Mutating a nanobody against a SnoaL-like protein

The starting design is a 118-residue nanobody (VHH) that sits across a helix and a neighboring strand of its target, a SnoaL-like domain-containing protein from Cyanophyceae. All structures and outcomes here are computed, with effects on binding judged from predicted complexes rather than measured.

Target: MKLQNQSVYKYSIESKISLHSIVLNYYQLIDEQKINEVLNLFSETASYARCEEVFSGIKALENFYKNERKITGHHEIKNLWIIGRTAIVEGIFRGKGADGKPKKVSFADFFTFNDEGKVQNRRTYLMLGGSYVKA

Starting nanobody: QVQLQESGGGLVQPGGSLRLSCAASGSISKYSIMGWYRQVPGKERELVATIDTFDNADFADSARGRFTISRGNAKNTVYLQMNNLKPEDTAVYYCWSLAVVRGFRETWGQGTQVTVSS

Predicted structure:
Amino acid sequence: MKLQNQSVYKYSIESKISLHSIVLNYYQLIDEQKINEVLNLFSETASYARCEEVFSGIKALENFYKNERKITGHHEIKNLWIIGRTAIVEGIFRGKGADGKPKKVSFADFFTFNDEGKVQNRRTYLMLGGSYVKA
Amino acid sequence: QVQLQESGGGLVQPGGSLRLSCAASGSISKYSIMGWYRQVPGKERELVATIDTFDNADFADSARGRFTISRGNAKNTVYLQMNNLKPEDTAVYYCWSLAVVRGFRETWGQGTQVTVSS
Repeated sequence: MKLQNQSVYKYSIESKISLHSIVLNYYQLIDEQKINEVLNLFSETASYARCEEVFSGIKALENFYKNERKITGHHEIKNLWIIGRTAIVEGIFRGKGADGKPKKVSFADFFTFNDEGKVQNRRTYLMLGGSYVKA
Repeated sequence: QVQLQESGGGLVQPGGSLRLSCAASGSISKYSIMGWYRQVPGKERELVATIDTFDNADFADSARGRFTISRGNAKNTVYLQMNNLKPEDTAVYYCWSLAVVRGFRETWGQGTQVTVSS
């Protein structure tokens, strides 16, 4: 049964509100190191791409978040856009690296969501590698 | 805990304009979404417009093109500018806020009456 235009529009706005909330909740949960709750946001078949790595499936994501991710700090979100089932984030991470030293890095995240509102894909770009372009 | 106070409602002729204000006070969440719902007696509240902390706005079809939503300089006040008002815009308008951290916490204002009549 197809929805009426008013119902579809109203549902669409509520969908954007829901995805907006999920994305911001992700950053709060990860800043608080509530890793199991972070993992619950992802689908079983989700993938996460960062740098030159791709983590495929929930088991790979669990290993990354629980055992490999060594940073601590705070994500300050500067912009968040929702386009269909894609969320685009710009922000600044401030905290400590794995070596315990202060780190500040600008980042972008792309989240795509499946029909159940779970993260299906996440991709992170870090504003690093200045020597790639200039010596 | 946030508190919301609306103002700016009143009686206006068809085609006229009104500007509603909502002042938020108390423990305001950094990433809250704010907006406006309206309710005609005997019907459910319906969403009119929202604005997030990044100034992205969304509108119901009945409001798109006639209404705008914005934040004040201090970011704790939200305005709904309503232009080209029609009799069917007559309703109680409620300011609404959603805190999006640690689940969802809604807060509602007391409402302000908007009446569009000759």

Residues are numbered sequentially along each chain, without an antibody numbering scheme. In the binder's CDR1 loop, Y31 lies against target L24 and I77, and I33 against I17 and H20. In CDR2, D52 meets target H20, F54 covers the strand from I77 to L80, N56 hydrogen-bonds to the L80 backbone, and D58 forms a salt bridge with K16. CDR3 follows the helix from target I17 to E32, while framework L47 touches target I13. Each variant is made from the best design so far, called the parent.

1. What happens when Y31F removes a hydroxyl from CDR1 and V101L lengthens a side chain in CDR3? The pair is predicted to be advantageous and becomes the parent. F31 keeps target L24 but gives up the packing and backbone hydrogen bond with I77. Where V101 touched target Q28, L101 rests on L24 and N25. Binder F54 also reaches L24, while V100 leaves it and gains backbone hydrogen bonds to target S21 and N25. Leucine may seat CDR3 better on the helix, though this variant cannot separate the mutations.

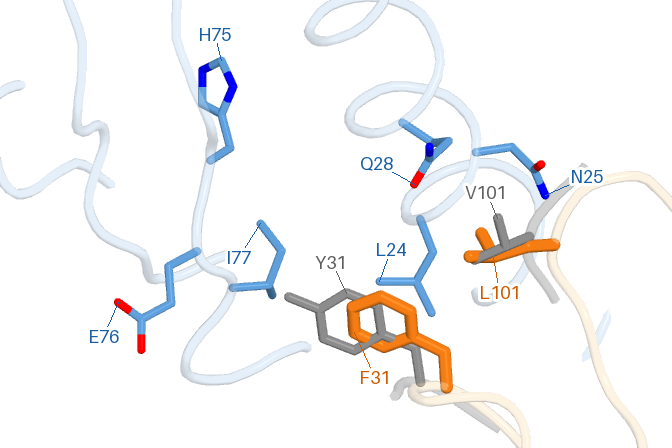
Y31F and V101L near target L24, N25, Q28 and I77, with old side chains gray, new ones orange and target residues blue. These views use one predicted model apiece and draw its polar contacts as dashes; the description keeps to bonds found in a majority of the models.

2. How does the design respond to F59L in CDR2 with V100P in CDR3? The result is a predicted loss. Residue 59 only grazes target I13 in either form, and P100 keeps valine's packing on target S21 and its backbone hydrogen bonds to S21 and N25. Binder F54 slips off target L24, but otherwise the contacts explain little.

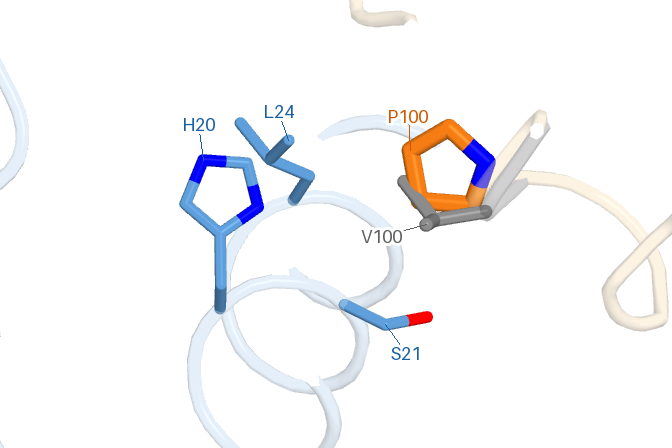
V100P beside target H20, S21 and L24.

3. What about F54R in CDR2 together with F104L in CDR3? This is predicted to be severely damaging. In the parent, F54 lies across target L24 and I77 through L80, and F104 touches target S21. The variant cannot be placed on the target with confidence. A flexible, charged arginine is plausibly a poor substitute for a flat ring among these leucine and isoleucine side chains, although F104L may contribute.

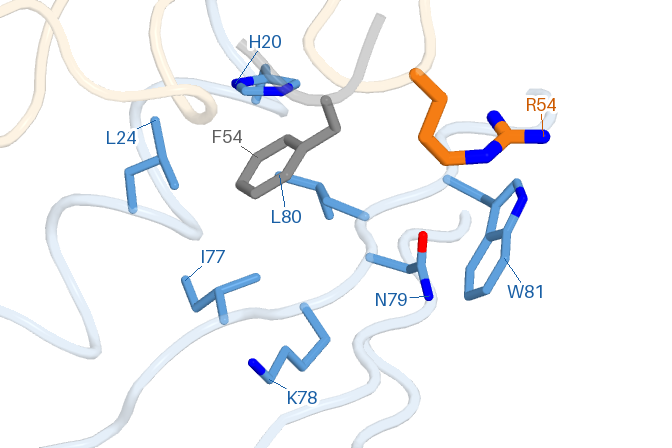
F54R among target H20, L24 and I77 through W81.

4. Suppose N56I makes CDR2 more hydrophobic and L101F puts a ring in CDR3: what follows? A large predicted loss follows, with no dependable model of the complex. Isoleucine's side chain cannot make the hydrogen bond that N56 offers the target's L80 backbone, and phenylalanine may be too bulky where L101 meets target L24 and N25. Either could be responsible.

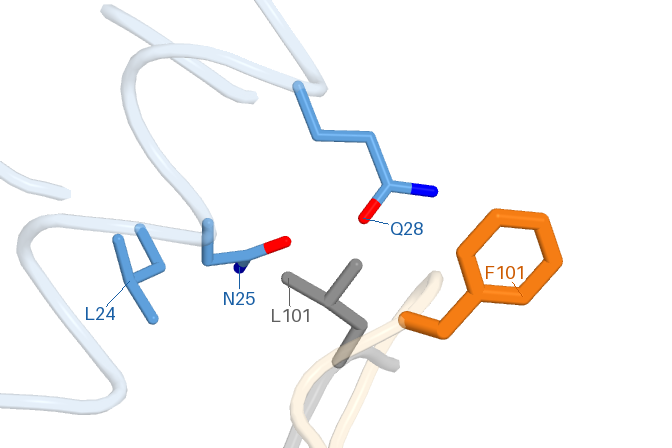
L101F next to target L24, N25 and Q28.

5. How do two aliphatic replacements fare, F31I in CDR1 and R102L in CDR3? They are predicted to be damaging. F31 rested on target L24, while R102 made a backbone hydrogen bond to target N25 and a salt bridge with E32. Neither replacement holds a consistent contact. The binder shifts, gaining a hydrogen bond from D52 to target H20 but losing the V100 backbone bonds and F54's contact with L24. The cost may lie in this broader rearrangement.

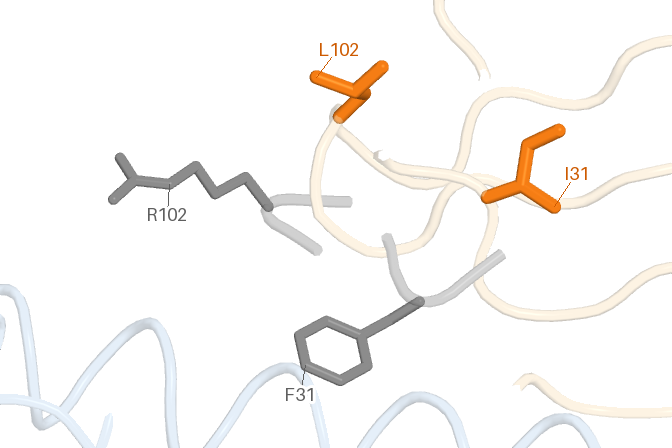
R102L and F31I, with the parent overlaid on the variant's pose.

6. What comes of F54D in CDR2 combined with F104G in CDR3? The predicted loss is large, and no reliable pose emerges. Aspartate puts a short, charged group where F54 covered target L24 and the strand, and glycine removes the side chain that met target S21. Lost nonpolar packing is a likely cause, with each mutation's share unknown.

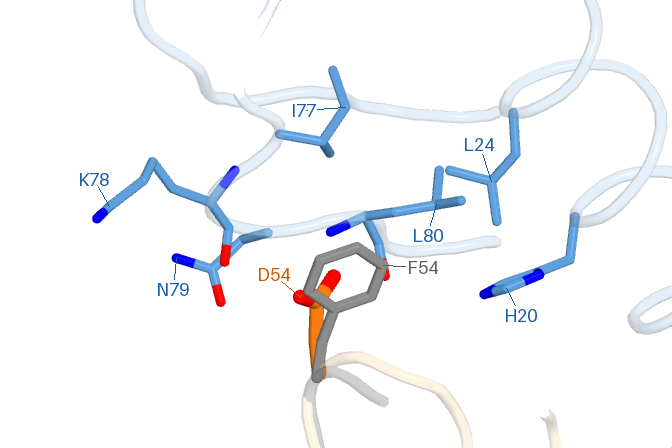
F54D overlaid on the parent's pose, near target H20, L24 and I77 through L80.

7. Where do D58E in CDR2 and V100H in CDR3 take the design? They bring a large predicted loss. E58 keeps the salt bridge with target K16 but loses aspartate's packing on I13 and K16. H100 spreads over target I17, S18 and S21, keeping the backbone bond to S21 but not to N25. As the binder moves, new contacts form elsewhere, yet L101 leaves target L24 and N25, and I33 leaves H20. The added contacts apparently do not make up for those displaced.

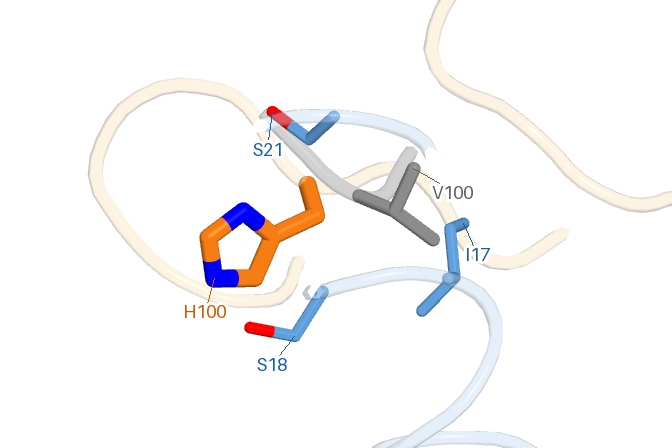
V100H by target I17, S18 and S21, with the parent overlaid on the variant's pose.

8. What if two CDR1 neighbors change together, as K30S and F31L? The variant is predicted to be strongly damaging. Residue 30 has no lasting contact in either form, and L31 fails to keep the ring's contact with target L24. The pose moves, with changes like those in variant 5: F54 loses target L24 and V100 loses its backbone bonds, though here it packs against L24 and N25. Both variants suggest that a ring at position 31 helps position the binder, but neither isolates it.

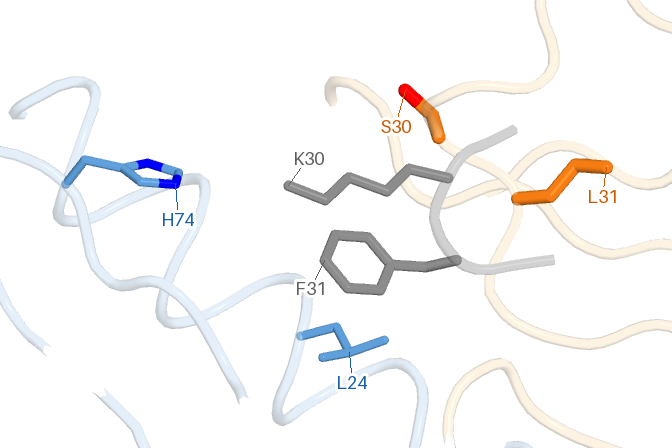
F31L and K30S with target L24 and H74.

9. What does the single CDR3 mutation L98Y do? It produces a large predicted loss. L98 only brushes target I17, whereas tyrosine packs against it, and binder F54 adds a contact with target H20. However, the backbone hydrogen bonds from V100 to target S21 and from R102 to target N25 disappear. The larger ring may gain its contact by nudging the rest of the loop out of place.

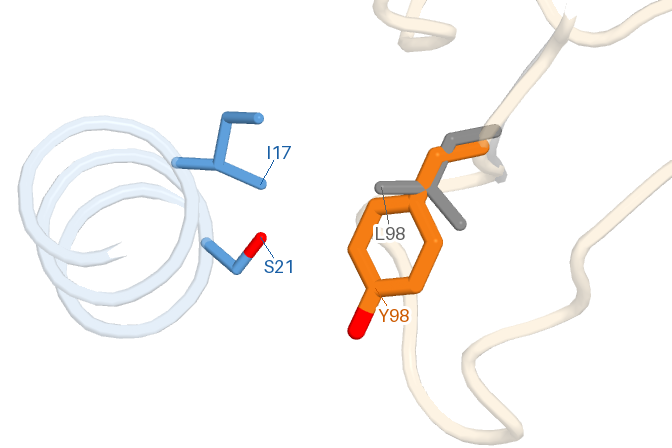
L98Y alongside target I17 and S21.

10. And D52H alone, in CDR2? This mutation is predicted to be highly damaging. The small aspartate sits against target H20, and with histidine in its place the binder has no trustworthy pose. The ring may crowd H20, or the negative charge may matter beside that histidine.

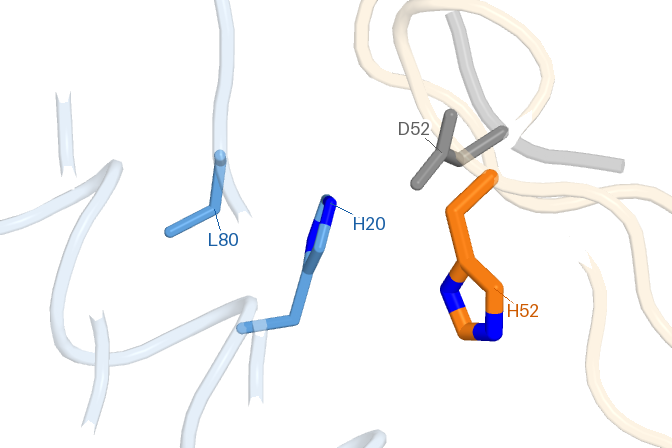
D52H near target H20 and L80.

11. What is the effect of F31Y, which returns the hydroxyl to CDR1? It gives a large predicted gain, and this variant becomes the parent, with L101 retained. Y31 keeps target L24 and adds packing on I77, although the starting design's hydrogen bond to I77 is not seen again. CDR3 also picks up the target's N-terminus, with W96 on M1 and both L98 and F104 on L3. Tyrosine probably helps by spanning helix and strand, which suggests that the gain in variant 1 came despite Y31F.

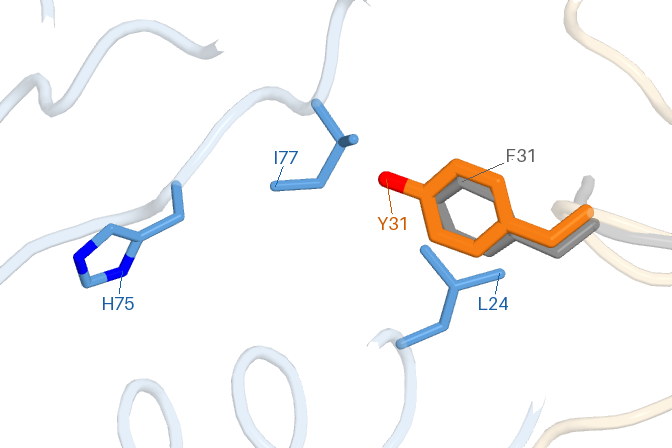
F31Y with target L24, H75 and I77.

12. How does this parent take R102G and R105P, both in CDR3? The pair is predicted to be very damaging. G102 loses arginine's backbone bond to target N25 and its salt bridge with E32, while residue 105 makes no stable contact either way. Binder W96 and L98 release the target's N-terminus, and V100 gains L24 but loses its bond to S21. Glycine loosens a backbone and proline restricts it, so a change in loop shape could explain these scattered effects.

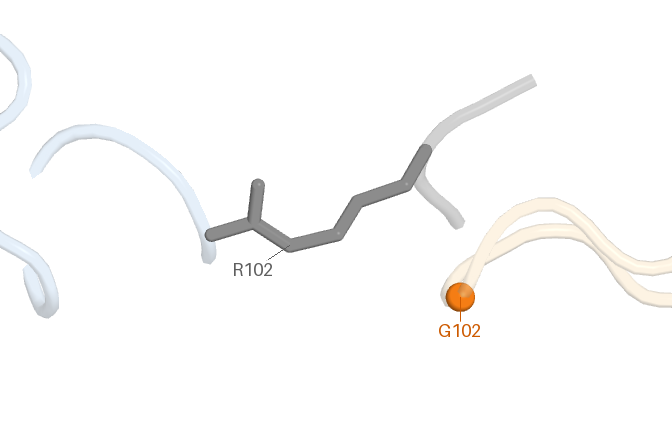
R102G, with the parent superimposed on the variant's pose.

13. What happens when CDR2 exchanges two acidic residues through D52M and D58R? A large loss is predicted, and the binder's placement becomes uncertain. D52 lay against target H20, and D58 touched target I13 and paired with K16. Arginine would face that lysine with a like charge, and methionine may be too long beside H20, so both mutations are suspects.

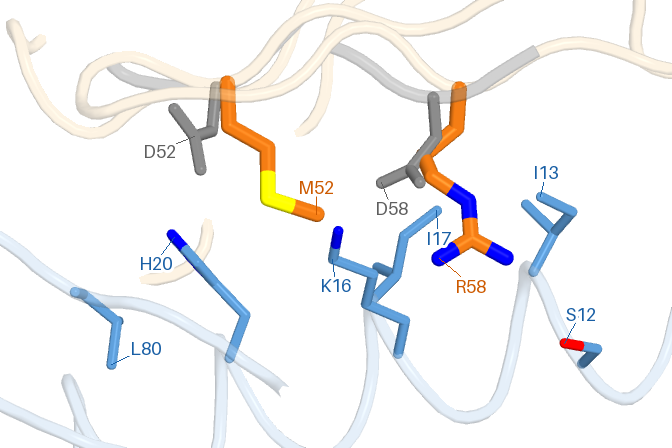
D52M and D58R amid target I13, K16, I17 and H20.

14. How about F54P and N56T, close together in CDR2? These are predicted to be severely damaging, leaving no convincing pose. Proline lacks the broad ring that F54 lays over target L24 and the strand, and it constrains the loop. Threonine is polar but may be too short to reach the target's L80 backbone as N56 does. Together they probably undo the hold on the strand.

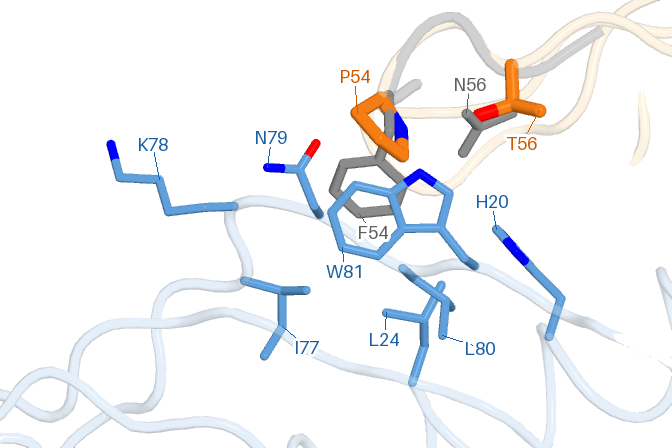
F54P and N56T overlaid on the parent's pose, by target L24 and I77 through W81.

15. What does F54R do in CDR2 without an accompanying mutation? It causes a large predicted loss. The parent's packing on target L24 and I77 through L80 gives way to a complex that cannot be modelled confidently. Unlike variant 3, this isolates position 54 and supports the inference that the patch needs a broad, nonpolar side chain.

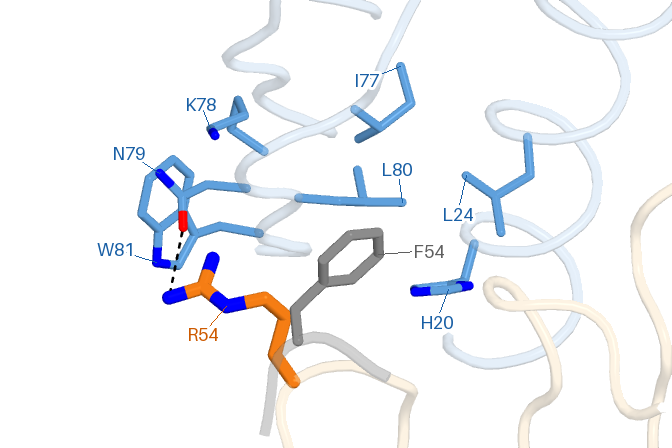
F54R with target H20, L24 and the strand residues I77 through W81.

16. What results from T50K in CDR2 plus V100L in CDR3? The combination is predicted to be strongly damaging, with no well-defined pose. T50 lightly touches target I13 and I17, so lysine would bring a long, charged chain toward hydrophobic neighbors. Leucine could disturb the backbone bonds that V100 makes to target S21 and N25. The two effects cannot be told apart here.

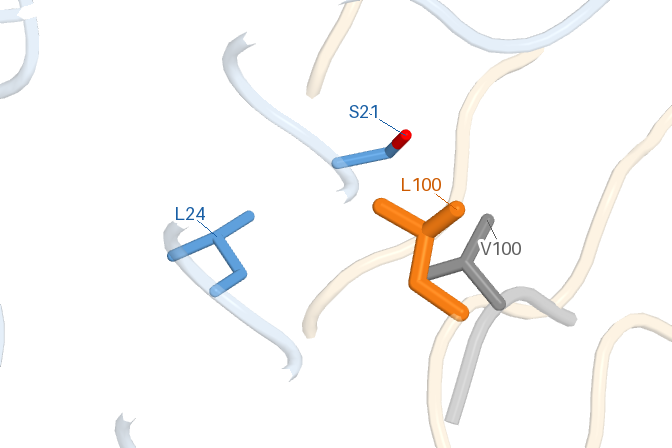
V100L beside target S21 and L24.

17. What if R102M removes a positive charge from CDR3? It is predicted to be tolerated, with about the same outcome as the parent, which is kept. M102 preserves the backbone bond to target N25 and packs on Q28 and L29, while binder L101 loses contact with Q28. The salt bridge with target E32 goes, but so does the like charge near target K34. These changes may offset one another, and the salt bridge itself appears dispensable.

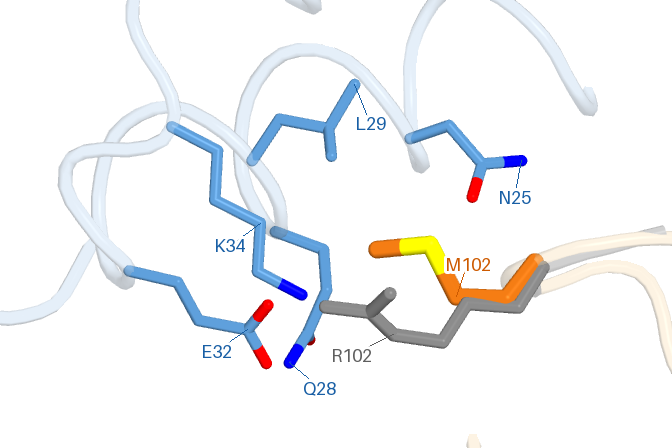
R102M among target N25, Q28, L29, E32 and K34.

The best design overall is variant 11: QVQLQESGGGLVQPGGSLRLSCAASGSISKYSIMGWYRQVPGKERELVATIDTFDNADFADSARGRFTISRGNAKNTVYLQMNNLKPEDTAVYYCWSLAVLRGFRETWGQGTQVTVSS

Because position 31 has returned to tyrosine, V101L is its only difference from the start. That single mutation gives a large predicted gain, and the resulting interface is modelled with confidence.

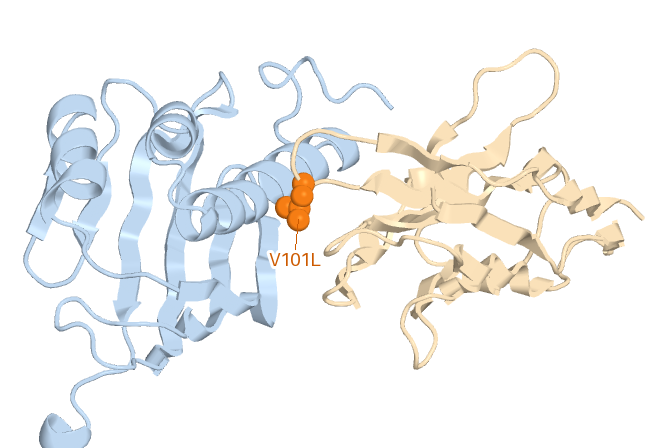
The whole final complex, with the target pale blue, the binder pale orange and the V101L side chain as orange spheres.

Against this target, the predictions favor a binder that covers the hydrophobic surface around target L24 and I77. The clearest preferences are tyrosine at binder position 31, bridging those residues, phenylalanine at 54, spanning L24 and the strand, and leucine at 101, against L24, N25 and Q28. They also favor a small aspartate at 52 beside target H20. Keeping binder N56 for the L80 backbone, D58 for K16 and a compact valine at 100 looks useful too, though that evidence comes from paired mutations.

CDR3 fares best in the models when its backbone hydrogen-bonds to target S21 and N25 and its hydrophobic W96, L98 and F104 reach the target's N-terminus. Binder position 102 accepts arginine or methionine, both of which keep the bond to N25. The predictions disfavor charge at 54, histidine at 52 and tyrosine at 98. Less directly, they argue against aliphatic residues at 31, positive charge at 50 or 58, and new glycines or prolines in the contacting loops.